The target is a Caenorhabditis protein containing a reverse transcriptase RNase H-like domain. Its site is a largely helical surface, with a hydrophobic patch bordered by polar and charged groups. The binder is a nanobody of 114 residues. All structures here are models, so read every effect on binding as computed rather than measured.

Target sequence: MLSAKLEKPLRWFSARVLQRCNIRYSSYHDRLVTLTLTSIRHRRLRAQLILIYKLIIGAAHFPNLNHFIKLSSSLRRPMTLLLSTACDKNFFASVVPIWNALTANTPHFLSPSEFYSLLDKNIAIL

Starting binder: QVQLQESGGGLVQAGGSLRLSCAASGSIDDNTLVGWYRQAPGKQREFVAISYRGNEYYAGSVKGRFTISRDNAKNTVYLQMNSLEPEDTAVYYCNVQRGGDQYWGQGTQVTVSA

Co-folded model of the target and the binder:
């Protein structure tokens, strides 16, 4: 049991100021966990947005796509998506509002290179 | 129909801070996407920050310096802007998505002097 980090008696280390080390380590650990979860969330969002783009341009397939989303016919908002169902518990309902926020100011339907540039500018992935 | 009114803009020196507020006329909840955008003279309006379903997302140029927050009980959205730079000078707009539509405020001017 002890061996763990327990406990782990090596090295380099030390700092055997158990309580202070634990406090500092805990605070650093909490920040590292938060940064890691944020990075995972950003990478997931980027992948979700790319999937929607591929579905819209026909590079990927999703059965009954029109049941969930439609591209707006507005000439002023050529990238805007409309949710076709009232259900807010599906993948599209969770992502489409973010898509519409990021594409709100695009003057035309974006090419793939323009779309990837938009994502890099606004949702950085390391 | 959501009416939005921004406040808190003004003139500030580089390195300073400002807090913008946006009062919404209708109720907002965590499923209501809220956001901030900005437009500098002669440039296109650009994304700054959004809050949606308990998560916040930022433009790369403001990440780490700006914080979006919301108080749903007061139907208010905030943008805390720290470490302001002259490049942050713009009209800042509040945005709310509701019923598939986007609603915009009239904007508040933020000017950052060198």
């Amino acid at each position: 049991m002890l061996s763990a980090k327990l406990e782990k008696p090596l090295r380099w280390f030390s700092a055997r100021v158990l309580q202070r080390c634990n406090i500092r380590y805990s605070s650093y650990h909490d920040r590292l966990v938060t940064l890691t979860l944020t990075s995972i969330r950003h990478r997931r969002l980027r992948a979700q947005l790319i999937l929607i783009y591929k579905l819209i341009i026909g590079a990927a397939h999703f059965p009954n796509l029109n049941h969930f989303i439609k591209l707006s016919s507005s000439l002023r908002r050529p990238m805007t998506l409309l949710l076709s169902t009232a259900c807010d518990k599906n993948f599209f309902a969770s992502v489409v509002p973010i898509w519409n926020a990021l594409t709100a100011n695009t003057p035309h339907f974006l090419s793939p290179s323009e779309f990837y540039s938009l994502l890099d500018k606004n949702i950085a992935i390391l | 129909q959501v009416q939005l009114q921004e406040s808190g803009g003004g003139l500030v020196q580089a390195g300073g801070s400002l807090r913008l507020s946006c009062a919404a006329s209708g109720s907002i909840d965590d499923n209501t996407l809220v956001g901030w955008y900005r437009q500098a003279p002669g440039k296109q309006r650009e994304f700054v920050a959004i809050s949606y379903r308990g998560n916040e997302y930022y433009a790369g140029s403001v990440k780490g310096r700006f914080t979006i927050s919301r108080d749903n009980a007061k139907n208010t959205v905030y943008l805390q802007m720290n470490s302001l730079e002259p490049e942050d000078t713009a009209v800042y707009y509040c945005n709310v998505q509701r019923g598939g539509d986007q609603y915009w405020g009239q904007g508040t001017q933020v000017t950052v002097s060198a």

Numbering is sequential along each chain, with no antibody scheme. Initially, binder Leu33, Ile50 and Tyr52 cover the patch formed by target Pro97, Ile98 and Ala101, while binder Tyr57 lies against target Arg41, His42, Leu45 and Ile98. Every swap is made in the binder and judged against the parent sequence, the best design so far.

## Variant 1

For this binder, Leu33→Ser, Tyr52→Asn and Tyr57→Trp together are predicted to hinder binding greatly. No reliable bound arrangement emerges. Two small polar side chains replace those covering target Pro97 and Ile98, which plausibly costs hydrophobic contact, though the bulkier tryptophan may also contribute.

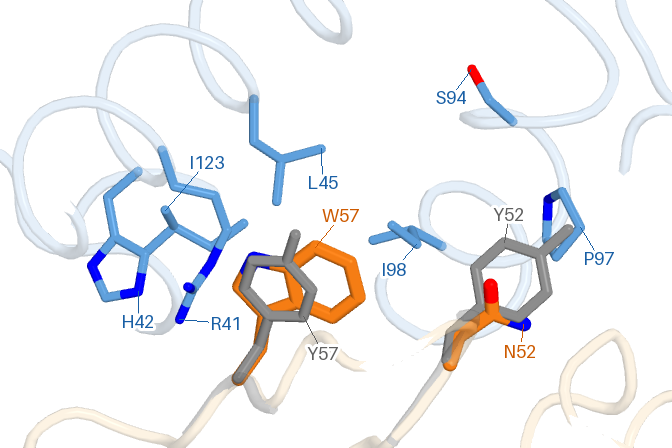
Tyr57→Trp and Tyr52→Asn overlaid on the parent pose near target His42, Pro97 and Ile98, with old side chains gray, new ones orange and target residues blue. These views use one predicted model apiece and draw its polar contacts as dashes; some don't hold up in repeat predictions, and the text doesn't count them.

## Variant 2

The CDR3 swaps Arg98→Glu, Gly100→Asp and Gln102→Pro sharply weaken predicted binding, leaving the binder's placement uncertain. Of the original residues, only Gln102 makes a steady contact, a hydrogen bond to the backbone of target Asn100. Proline cannot donate such a bond and may also distort the loop.

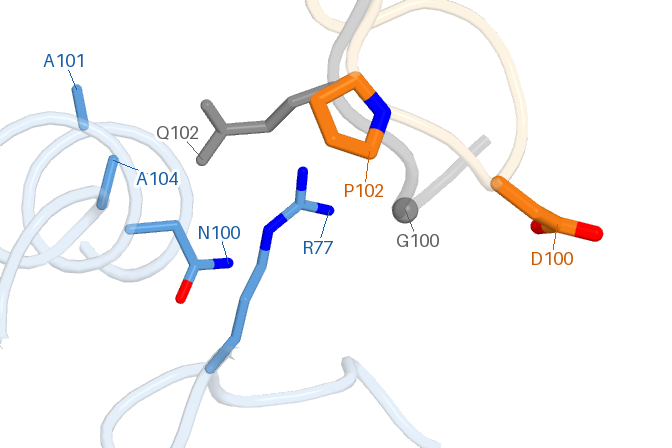
Gly100→Asp and Gln102→Pro overlaid on the parent pose near target Arg77, Asn100 and Ala104.

## Variant 3

Relative to the parent sequence, Ile50→Leu with Asp101→Glu gives a weaker predicted binder. Leu50 keeps the contact with target Ile98 but loses target Ala101, perhaps because it branches differently. Neither acid at binder position 101 engages the target steadily.

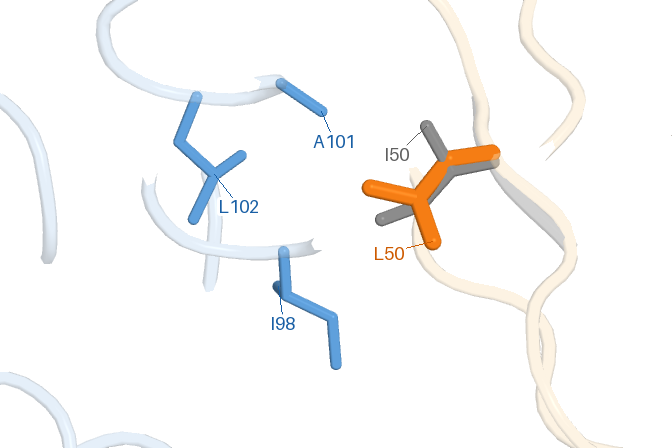
Ile50→Leu beside target Ile98, Ala101 and Leu102.

## Variant 4

Here Asn31→Arg, Ile50→Leu and Tyr52→Asp are expected to hinder binding severely, and the complex is poorly defined. In the parent, Tyr52 rests on target Ser94, Pro97 and Ile98 and hydrogen-bonds to the Ala93 backbone. A short, charged aspartate probably does neither job well.

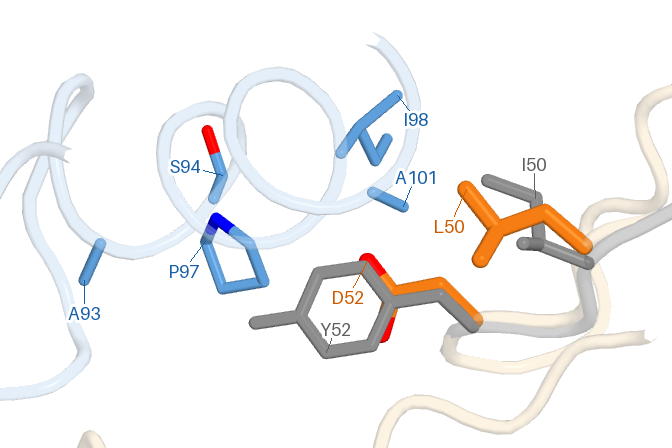
Tyr52→Asp and Ile50→Leu overlaid on the parent pose near target Ala93, Pro97 and Ile98.

## Variant 5

In CDR2, Ile50→Val, Glu56→Arg and Ala59→Val greatly weaken modeled binding. Valine offers target Ile98 and Ala101 less surface than isoleucine, while binder positions 56 and 59 only graze the target in the parent. Without a trustworthy pose, the cause stays open.

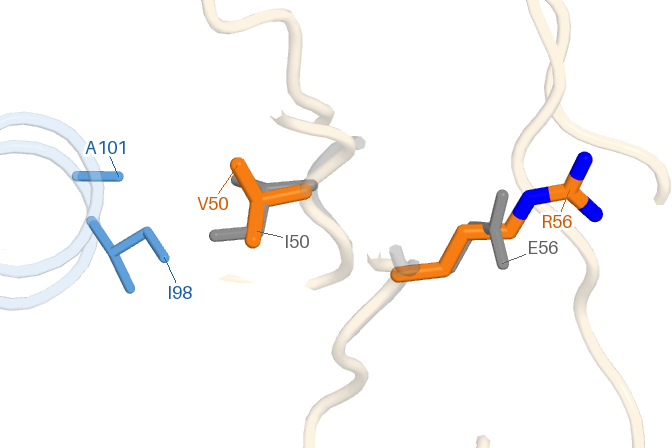
Ile50→Val and Glu56→Arg with target Ile98 and Ala101.

## Variant 6

The variant carrying Ile50→Leu, Tyr58→Lys and Ala59→Glu is a far weaker predicted binder, with no dependable placement. Binder Tyr58 and Ala59 merely brush the edge of the site around target Asn122, so their contacts do not explain so large a loss.

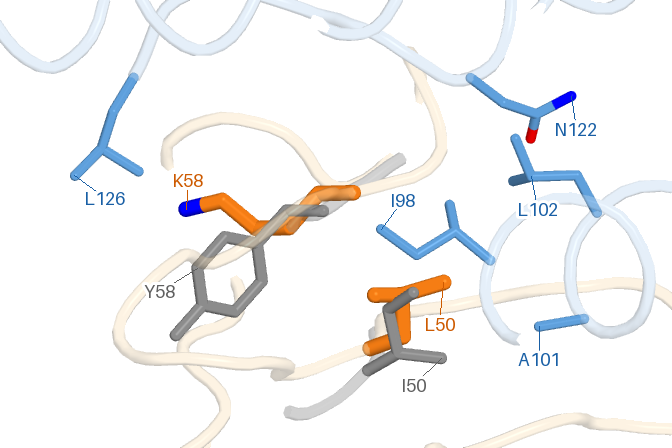
Ile50→Leu and Tyr58→Lys with target Ile98, Leu102 and Asn122.

## Variant 7

For this binder, Leu33→Phe with Tyr52→Asp is predicted to hinder binding greatly. Both original residues meet target Pro97 and Ile98. The new contacts are uncertain, but phenylalanine may crowd this patch, and burying aspartate against it would likely be costly.

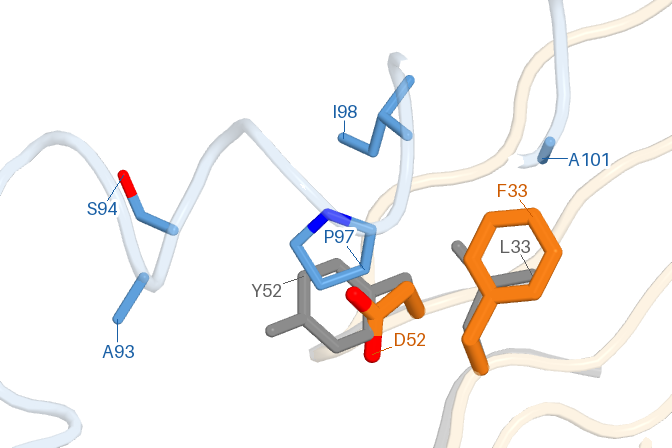
Tyr52→Asp and Leu33→Phe overlaid on the parent pose near target Pro97, Ile98 and Ala101.

## Variant 8

Across CDR1 and CDR2, Leu33→Tyr, Tyr52→Lys and Tyr58→Glu sharply weaken computed binding, and no convincing complex forms. An aromatic ring at binder position 33 apparently cannot, in this combination, replace the one that position 52 lays over target Pro97 and Ile98.

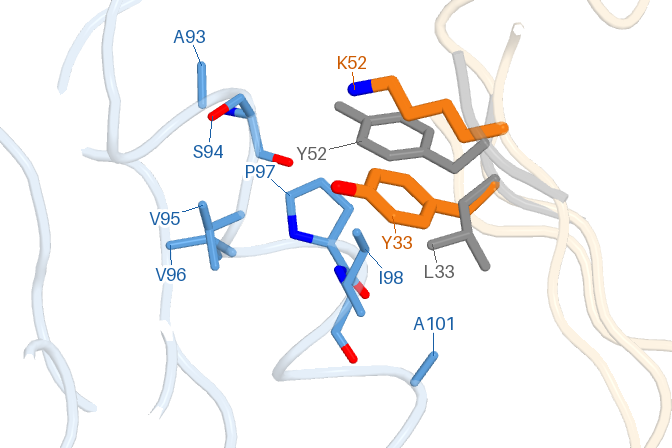
Leu33→Tyr and Tyr52→Lys overlaid on the parent pose near target Ser94, Pro97 and Ile98.

## Variant 9

Relative to the parent sequence, Ile50→Leu, Asp101→Glu and Gln102→Met give a far stronger predicted binder. Binder position 102 trades its hydrogen bond to the target Asn100 backbone for contact with target Ala104, whose methyl group suits a flexible, nonpolar methionine. Binder Glu101 now forms a salt bridge with target Arg77. Binder Leu50 touches only target Ile98, a contact that binder Tyr57 loses.

Variant 3 differs only in lacking Gln102→Met, so methionine makes the difference in this background, perhaps partly by repositioning the loop. All three swaps enter the new parent sequence.

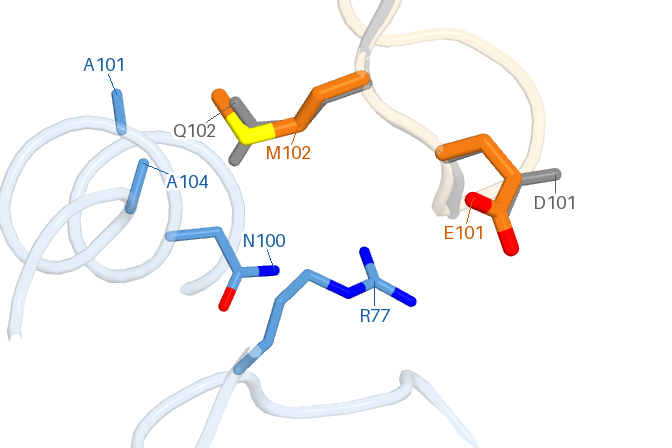
Gln102→Met and Asp101→Glu with target Arg77, Asn100 and Ala104.

## Variant 10

Together, Leu33→Tyr, Tyr57→Leu and Tyr58→Phe are expected to hinder binding severely, and the pose is unresolved. Tyrosine may be too large for the place of Leu33 on the hydrophobic patch, while leucine removes the ring lying against target His42 and Leu45.

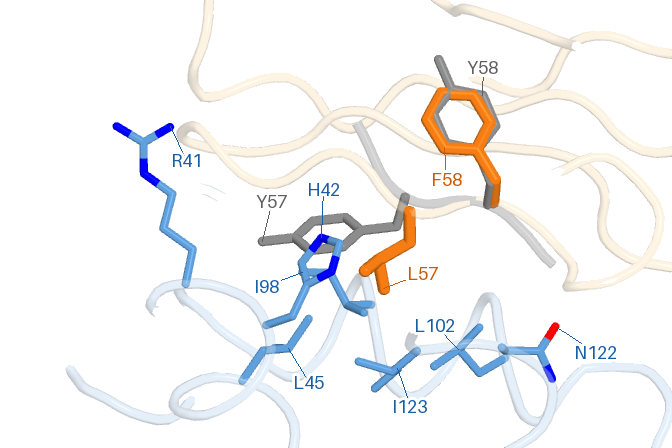
Tyr57→Leu and Tyr58→Phe with target His42, Leu45 and Asn122.

## Variant 11

The CDR2 swaps Asn55→Ile, Tyr57→Phe and Ala59→Asp greatly weaken predicted binding. The model cannot place the binder securely. Isoleucine lacks the amide with which Asn55 hydrogen-bonds to target Arg41, and phenylalanine lacks the tyrosine hydroxyl, so this polar edge may lose useful partners.

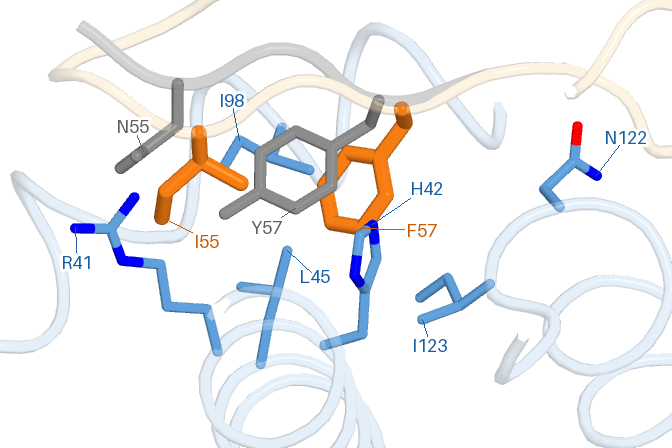
Tyr57→Phe and Asn55→Ile with target Arg41, His42 and Leu45.

## Variant 12

With Leu50→Arg and Tyr52→His, the variant is a much weaker predicted binder whose orientation is uncertain. Both parent residues cover target Ile98. Arginine would bring charge to that nonpolar surface, and the smaller histidine may not reach the target Ala93 backbone.

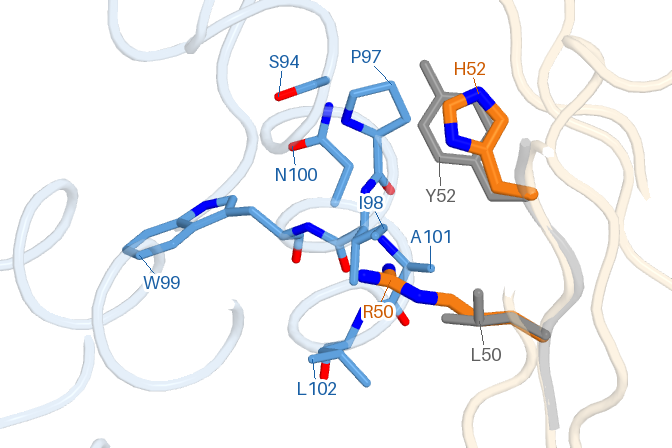
Leu50→Arg and Tyr52→His overlaid on the parent pose near target Pro97, Ile98 and Ala101.

## Variant 13

For this binder, Tyr52→Gly, Tyr58→Trp and Ala59→Lys greatly hinder modeled binding, leaving no reliable interface. Glycine removes the entire side chain covering target Ser94, Pro97 and Ile98. That is a likely cause, although the two peripheral swaps cannot be excluded.

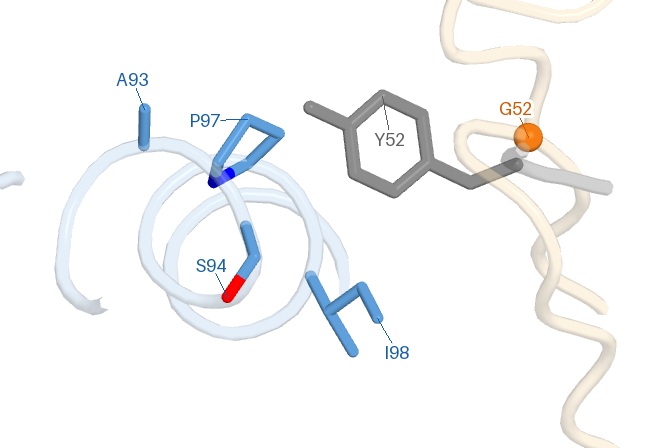
Tyr52→Gly overlaid on the parent pose near target Ser94, Pro97 and Ile98.

## Variant 14

In CDR2, Glu56→Arg with Tyr57→Phe sharply weakens computed binding, and the bound geometry is unclear. Binder Glu56 only skims target His42, while Tyr57 rests against it and target Leu45. Added positive charge near target Arg41, the missing hydroxyl, or both could be responsible.

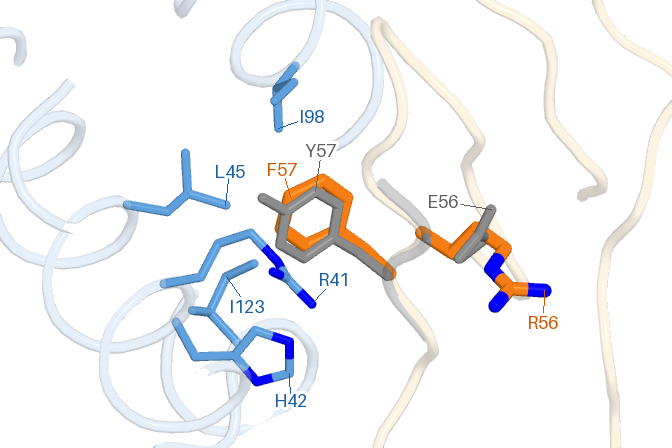
Tyr57→Phe and Glu56→Arg overlaid on the parent pose near target Arg41, His42 and Leu45.

## Variant 15

Compared with the parent sequence, Tyr57→Thr with Ala59→Arg gives a far weaker predicted binder, without a settled pose. Threonine is probably too short to span target His42 and Leu45, and arginine may be repelled by target Lys121.

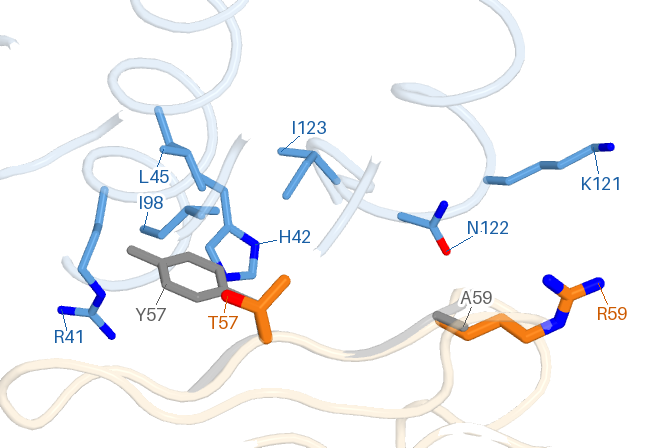
Tyr57→Thr and Ala59→Arg overlaid on the parent pose near target His42, Leu45 and Lys121.

## Variant 16

Here Gly100→Asn with Glu101→Tyr is predicted to help binding. Where glycine only grazes target Arg77, binder Asn100 reaches a target strand, lying against Leu82 and hydrogen-bonding to the Leu83 backbone, a natural partner for an amide. Binder Tyr101 gives up the salt bridge to target Arg77 and makes no steady contact, while binder Met102 gains contact with the target's Asn100.

The new contacts seem to outweigh the lost bridge, though neither swap is tested alone. Both pass into the parent sequence.

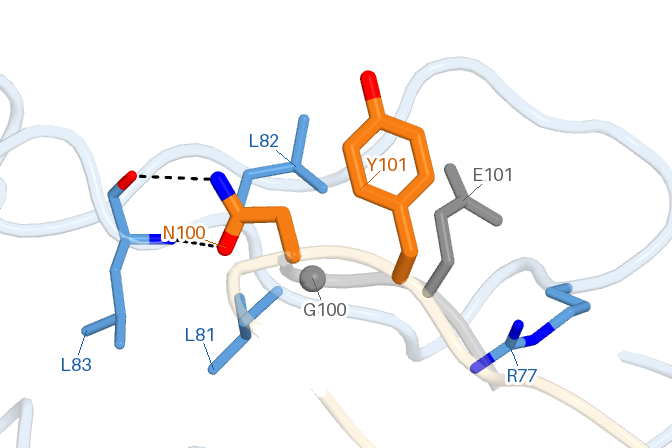
Gly100→Asn and Glu101→Tyr with target Arg77, Leu82 and Leu83.

## Variant 17

Across CDR1 and CDR3, Leu33→Lys and Asn100→Phe greatly weaken predicted binding, and the new contacts cannot be trusted. Lysine would put charge on the hydrophobic patch, and the phenylalanine side chain cannot hydrogen-bond to target Leu83. Either could explain the loss.

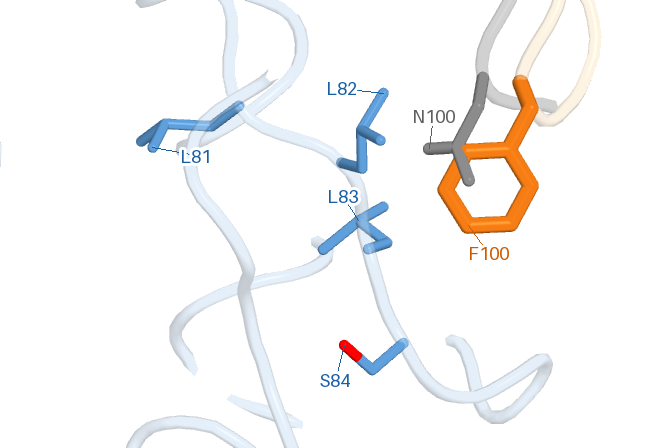
Asn100→Phe overlaid on the parent pose near target Leu81, Leu82 and Leu83.

## What the predictions favor

The best design is variant 16, predicted to bind far better than the start. It carries Ile50→Leu, Gly100→Asn, Asp101→Tyr and Gln102→Met.

Final binder: QVQLQESGGGLVQAGGSLRLSCAASGSIDDNTLVGWYRQAPGKQREFVALSYRGNEYYAGSVKGRFTISRDNAKNTVYLQMNSLEPEDTAVYYCNVQRGNYMYWGQGTQVTVSA

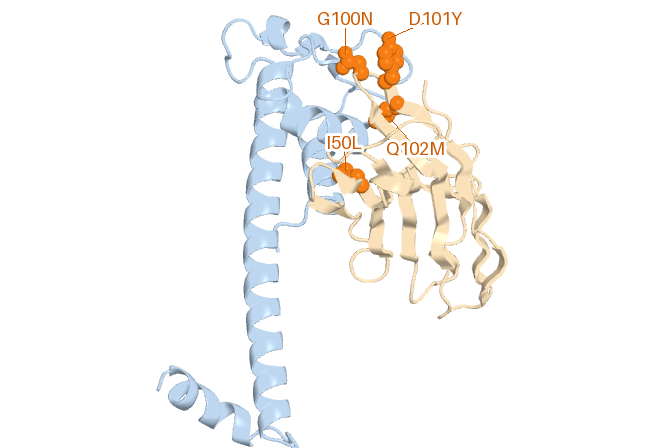
The final complex, with the target pale blue, the binder pale orange and side chains that differ from the start as orange spheres.

The predictions favor nonpolar cover for target Pro97, Ile98 and Ala101, supplied by aliphatic side chains at binder positions 33 and 50 and tyrosine at 52. Beside this patch, they favor keeping binder Asn55 and Tyr57, which both hydrogen-bond to target Arg41 in the final model. The binder's framework also contributes, notably through Tyr37, Arg45, Phe47 and Gly60, and its Arg53 and Gln97 bond to the target backbone, though none of these is varied.

The predicted gains involve CDR3: a flexible, nonpolar methionine at 102 against target Ala104, and an amide at 100, introduced alongside Tyr101, against the target strand. A salt bridge from binder position 101 appears dispensable.

The models disfavor charge on the hydrophobic patch and every tested combination that replaces binder Leu33, Tyr52 or Tyr57, even with similar side chains. Because those swaps always come with others, they support preserving this group without showing how much each member contributes.